# Antibody Fv mutations against a Gallibacterium tail protein

The target is a tail protein from Gallibacterium, or possibly one domain of it: MTKVKTDNQKTVTLTTKIKRGENTITDIVINKPNVFALKGLKLVDVLNVDVDAITKLLPRVTSPALTEMEIKSLDIVDFTELATSVITFFIKPDQLETA

The starting Fv, numbered sequentially along each chain: VH: QVQLQQSGPGLVKPSGTLSLTCAVSGASNFLLSRVSWVRQSPGRGLEWIGGILSSRLSFYSPSLKSRVTMSVDQPKNQFSLHLTSVTAADTAVYYCARYYGSKEYWGQGTLVTVSS VL: DIQLTQSPSSLSVSVGDRVTITCRASQAIDDMLAWYQQKPGKAPKLLLYAASTLQSGVPSRFSGSGSGTDFTLTISSLQPEDFATYYCQHTFFTRFFGGGTKVEIK

Every structure and outcome here reflects a computed view of the interface, not a laboratory measurement.

## Light-chain F93L

Light-chain F93, in CDR-L3, rests against a hydrophobic patch of target L47, I87, F90 and I91. According to the prediction, the F93L variant binds worse than the running best, here the starting design.

Leucine reaches the same residues, but some heavy-chain contacts fall away. The broad aromatic ring probably fills this patch more completely.

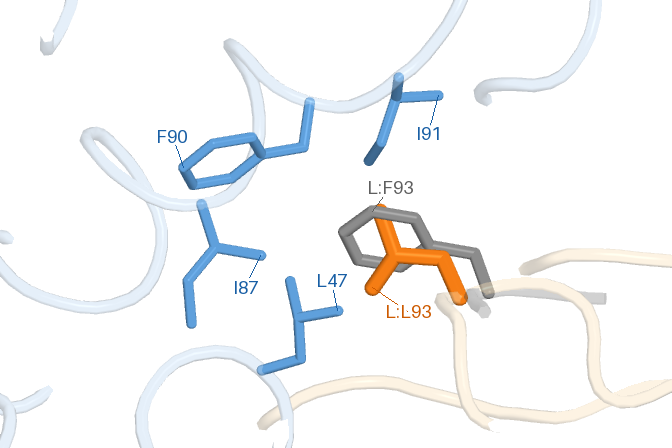
Light-chain F93L beside target L47, I87, F90 and I91, with the old side chain gray, the new one orange and the target blue. In every panel, a dashed line is a polar contact in that particular model; only those that persist from model to model count as bonds in the text.

## Heavy-chain L32Q

Heavy-chain L32, in CDR-H1, lies among target V49, I76, F79 and T80. Against the running best, L32Q likely loses on binding.

Glutamine keeps I76 and F79 but gives up V49 and T80. A polar amide is probably a poor match for this largely nonpolar site.

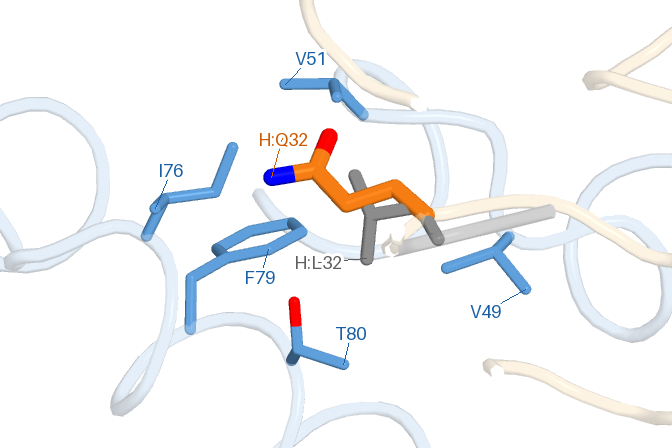
Heavy-chain L32Q with target V49, I76, F79 and T80.

## Heavy-chain L31D / light-chain F93L

Heavy-chain L31, in CDR-H1, contacts target I76, V77 and T80, while light-chain F93 covers the hydrophobic patch. Benchmarked against the running best, L31D/F93L ranks far lower for predicted binding.

The complex cannot be placed reliably, so there are no new contacts to read. F93L alone costs less, suggesting that a carboxylate beside this nonpolar stretch of helix adds to the damage.

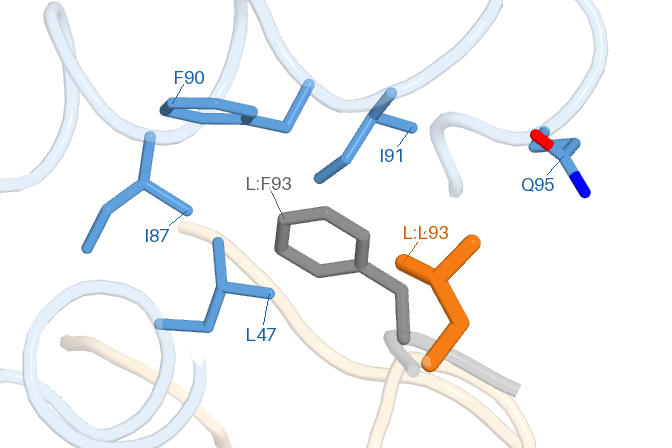
Light-chain F93L, from the L31D/F93L candidate, near target L47, I87, F90 and I91.

## Heavy-chain L57F / light-chain R95Q

Heavy-chain L57, in CDR-H2, leans on target L96 and T98, and light-chain R95, in CDR-L3, grazes target N48. With L57F/R95Q, computed binding comes out weaker than for the running best.

Phenylalanine keeps L96 and trades T98 for T84 and T88, while glutamine finds no stable partner. Heavy-chain Y99 also leaves target N48. Either the bulkier ring or the missing arginine could be responsible.

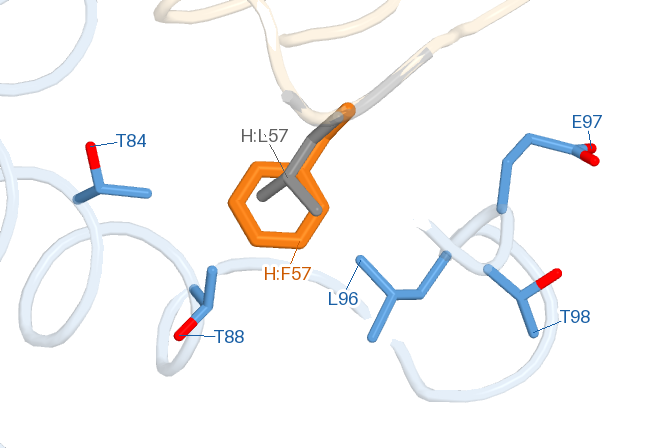
Heavy-chain L57F with target T84, T88, L96 and T98.

## Heavy-chain R34A/Y100S

Heavy-chain R34, in CDR-H1, hydrogen-bonds to target N48 and the backbone of L47. Heavy-chain Y100, in CDR-H3, lies across target V49, D50 and V51 and bonds to the V51 backbone. Under R34A/Y100S, interaction with the target is predicted to be favoured, and this candidate becomes the running best.

Alanine only brushes L47 and N48, and serine only N48. Elsewhere, heavy-chain L53 gains target I87, and light-chain A50 and F92 gain target K42 and L47, though other contacts lapse. Removing bulk may let the Fv settle differently, but the contacts do not clearly explain the gain, and neither mutation is tested alone.

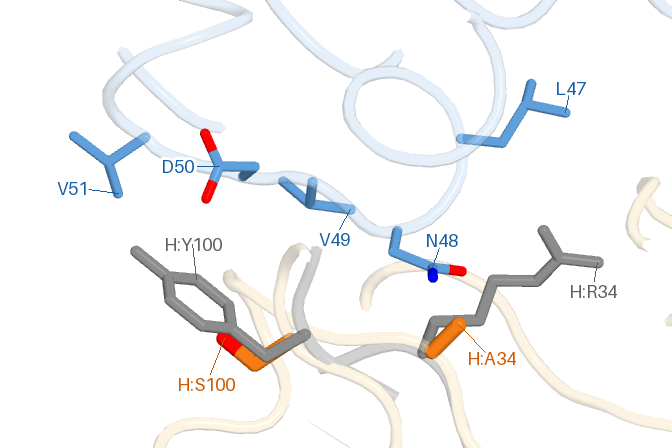
Heavy-chain R34A/Y100S along target L47 to V51.

## Light-chain T91Q

Light-chain T91, in CDR-L3, makes only glancing contact with target V44 and L47. The binder bearing T91Q is expected to hold the target better than the running best, and the mutation is carried forward.

Glutamine settles against V44, and light-chain M32 gains target L47. The longer side chain probably spans a gap that threonine leaves open.

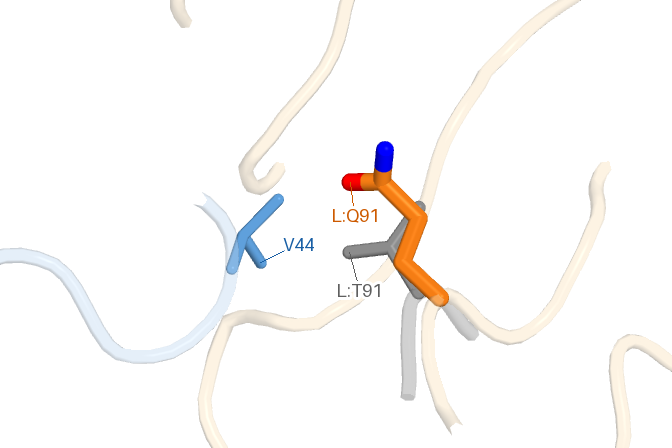
Light-chain T91Q next to target V44.

## Heavy-chain R56H/G101V

Heavy-chain R56, in CDR-H2, now forms a salt bridge with target E81 and lies against T84. Heavy-chain G101, in CDR-H3, shares a backbone hydrogen bond with target N48. According to the prediction, R56H/G101V binds far worse than the running best.

Both new residues merely skim the target, and the salt bridge and backbone bond disappear. Histidine is shorter than arginine and mostly uncharged, and valine may crowd a close backbone approach. Their shares of the loss cannot be separated.

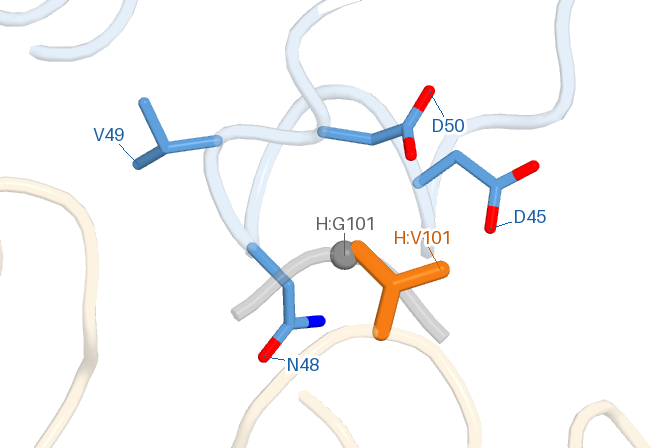
Heavy-chain G101V near target D45, N48, V49 and D50.

## Light-chain T94I

Light-chain T94, in CDR-L3, sits just within reach of target Q95. Against the running best, T94I likely ties on binding, and it is not kept.

Isoleucine makes fuller contact with Q95, while light-chain M32 loses target L47. Extra nonpolar surface against a polar residue seems to offer little.

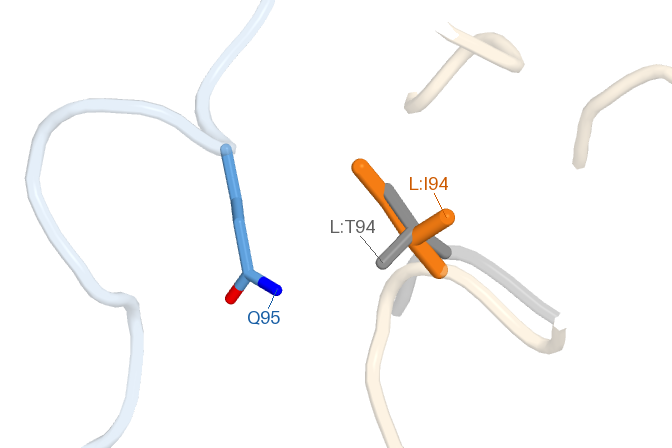
Light-chain T94I beside target Q95.

## Heavy-chain N29S/S100N

Heavy-chain N29, in CDR-H1, rests on target I76, and heavy-chain S100 grazes target N48. Benchmarked against the running best, N29S/S100N ranks lower for predicted binding.

Serine nearly loses I76. Asparagine adds a hydrogen bond to the target V49 backbone, but heavy-chain S54 loses its bond to target T84. The new bond apparently does not make up for these losses.

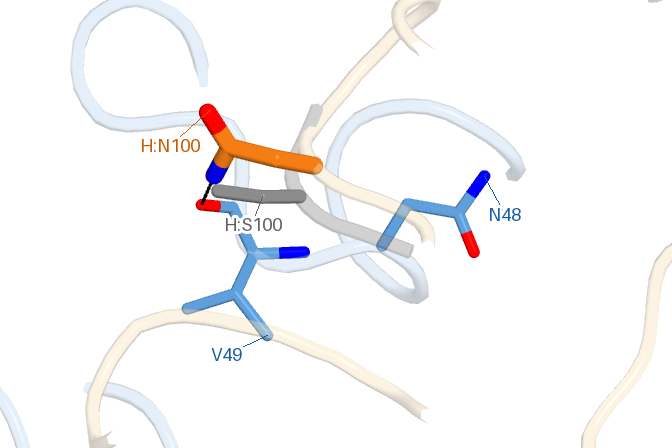
Heavy-chain S100N with target N48 and V49.

## Heavy-chain N29T/L32V

Heavy-chain N29 contacts target I76, and heavy-chain L32 now contacts target V49, F79 and T80. Modelled binding for N29T/L32V falls below that of the running best.

Threonine has no lasting contact, and valine reaches I76 and F79 but not V49 or T80. This echoes L32Q and suggests that leucine's shape matters as well as its hydrophobicity, although N29T may contribute.

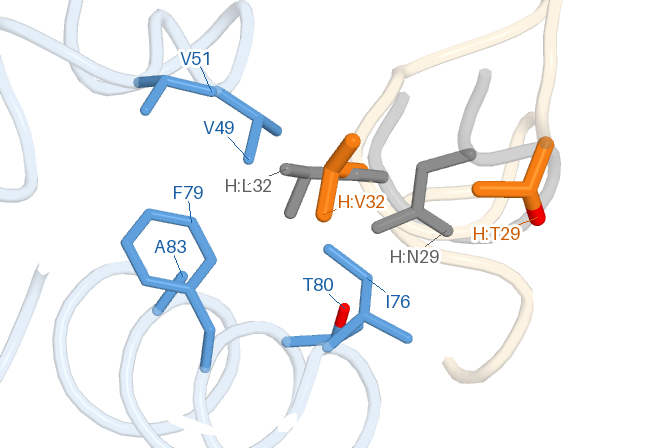
Heavy-chain N29T/L32V near target V49, I76, F79 and T80.

## Heavy-chain S54N / light-chain T53D

Heavy-chain S54, in CDR-H2, hydrogen-bonds to target T84, and light-chain T53, in CDR-L2, to target K42. Under S54N/T53D, the interaction is predicted to strengthen, making this candidate the running best.

Asparagine keeps the T84 bond and also reaches V49 and T80, while aspartate forms a salt bridge with K42. Light-chain Y49 gains contact with target V44 and D45, including a hydrogen bond to D45. Both mutations build on an existing polar contact, and either or both may account for the gain.

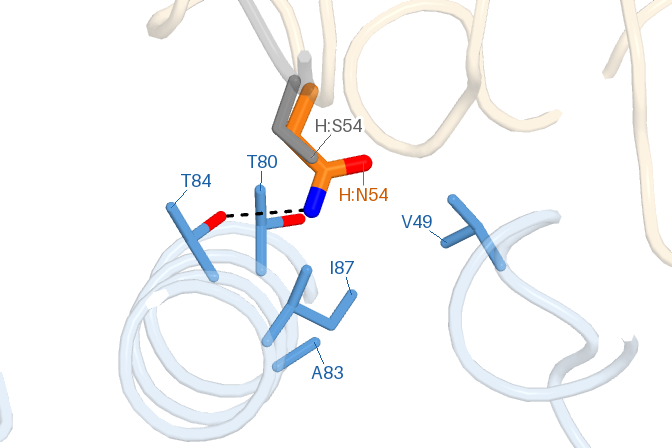
Heavy-chain S54N with target V49, T80 and T84.

## Light-chain Y49L/F93N

Light-chain Y49, a framework residue, lies against target V44 and D45 and hydrogen-bonds to D45. Light-chain F93 still covers target L47, I87, F90 and I91. The binder bearing Y49L/F93N is expected to hold the target less well than the running best.

Leucine retains only V44, and asparagine leaves the patch to bond with target Q95. CDR-H2 also loses contacts with target L96 and E97. Uncovering the patch is a plausible cause, consistent with F93L, but the lost tyrosine hydroxyl may matter too.

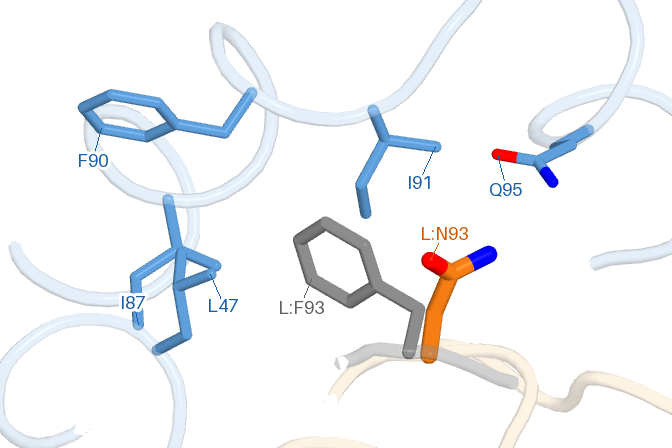
Light-chain F93N with target L47, I87, F90, I91 and Q95.

## Light-chain M32L

Light-chain M32, in CDR-L1, sits against target L43, V44 and L47. According to the prediction, M32L binds about as well as the running best, which stays unchanged.

Leucine touches the same residues, though a few contacts lapse elsewhere. This nonpolar helix face appears to accept either medium-sized hydrophobic side chain.

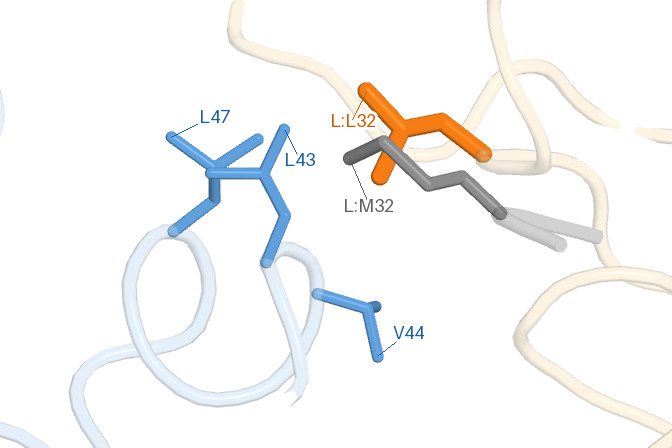
Light-chain M32L against target L43, V44 and L47.

## Heavy-chain G101D / light-chain F92M

Heavy-chain G101 hydrogen-bonds through its backbone to target N48, and light-chain F92, in CDR-L3, contacts target L47. Against the running best, G101D/F92M likely loses on binding.

Methionine keeps L47, but aspartate makes no steady contact, so the N48 bonds are gone. As with G101V, a side chain may obstruct the backbone here, though neither replacement is tested alone.

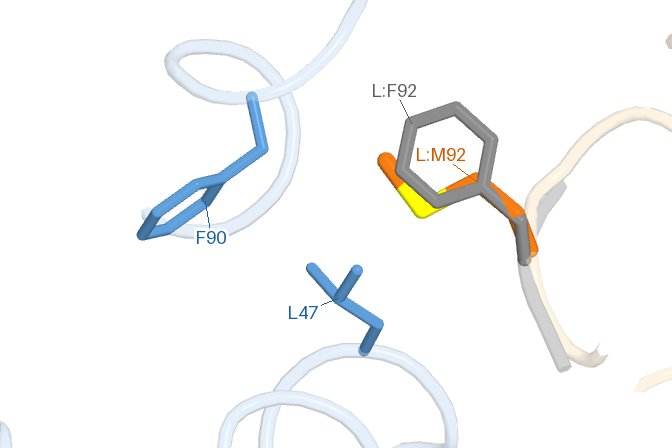
Light-chain F92M near target L47 and F90.

## Heavy-chain L31Y/S58I

Heavy-chain L31 now only brushes target V77 and T80, and heavy-chain S58, in CDR-H2, shares a backbone hydrogen bond with target E97. Benchmarked against the running best, L31Y/S58I ranks about equally for predicted binding and is not kept.

Tyrosine leans on T80, and isoleucine adds contact with E97 while preserving the bond. Position 58 probably works mainly through its backbone, and position 31 seems to tolerate an uncharged ring.

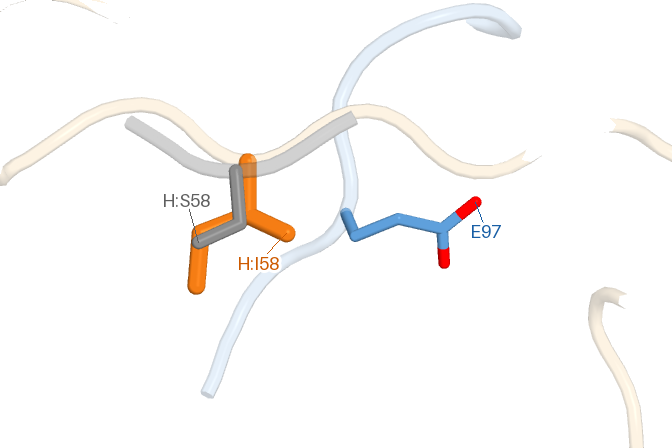
Heavy-chain S58I beside target E97.

## The final design

The best design overall carries heavy-chain R34A/S54N/Y100S and light-chain T53D/T91Q. Its predicted binding is far better than that of the start, and its interface is modelled with confidence.

Its sequence is: VH: QVQLQQSGPGLVKPSGTLSLTCAVSGASNFLLSAVSWVRQSPGRGLEWIGGILNSRLSFYSPSLKSRVTMSVDQPKNQFSLHLTSVTAADTAVYYCARYSGSKEYWGQGTLVTVSS VL: DIQLTQSPSSLSVSVGDRVTITCRASQAIDDMLAWYQQKPGKAPKLLLYAASDLQSGVPSRFSGSGSGTDFTLTISSLQPEDFATYYCQHQFFTRFFGGGTKVEIK

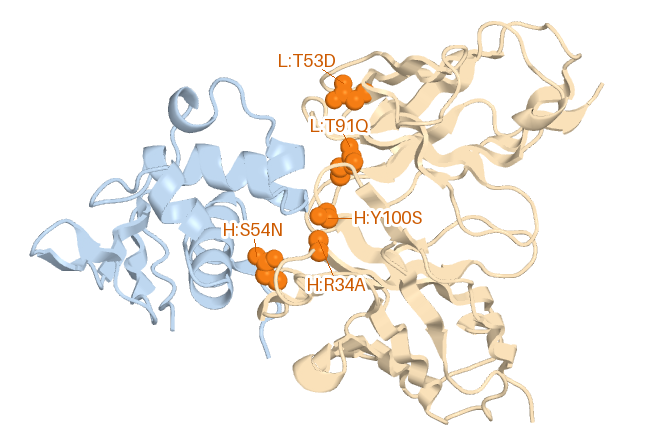
The final complex, with the target pale blue, the binder pale orange and the mutated side chains as orange spheres.

## What this target wants from a binder

The predictions favor well-fitted hydrophobic side chains on the target's helices: light-chain F93 over L47, I87, F90 and I91, heavy-chain L32 against V49, F79 and T80, and methionine or leucine at light-chain 32 against L43, V44 and L47. Glutamine at light-chain 91 supplies the reach to target V44.

Around these, the favored design pairs charges: light-chain D53 with target K42, and heavy-chain R56 and K65 with target E81 and E97. Heavy-chain N54 and light-chain Y49 hydrogen-bond to target T84 and D45, and the backbones of heavy-chain G101 and S58 bond to target N48 and E97. Small residues at heavy-chain 34 and 100 are favored as a pair.

The predictions argue against shrinking light-chain F93 or making heavy-chain L32 shorter or polar. On evidence from paired mutations only, they also discourage aspartate at heavy-chain 31 and replacing heavy-chain N29 or G101. Added contact with target Q95 or E97 brings no evident benefit.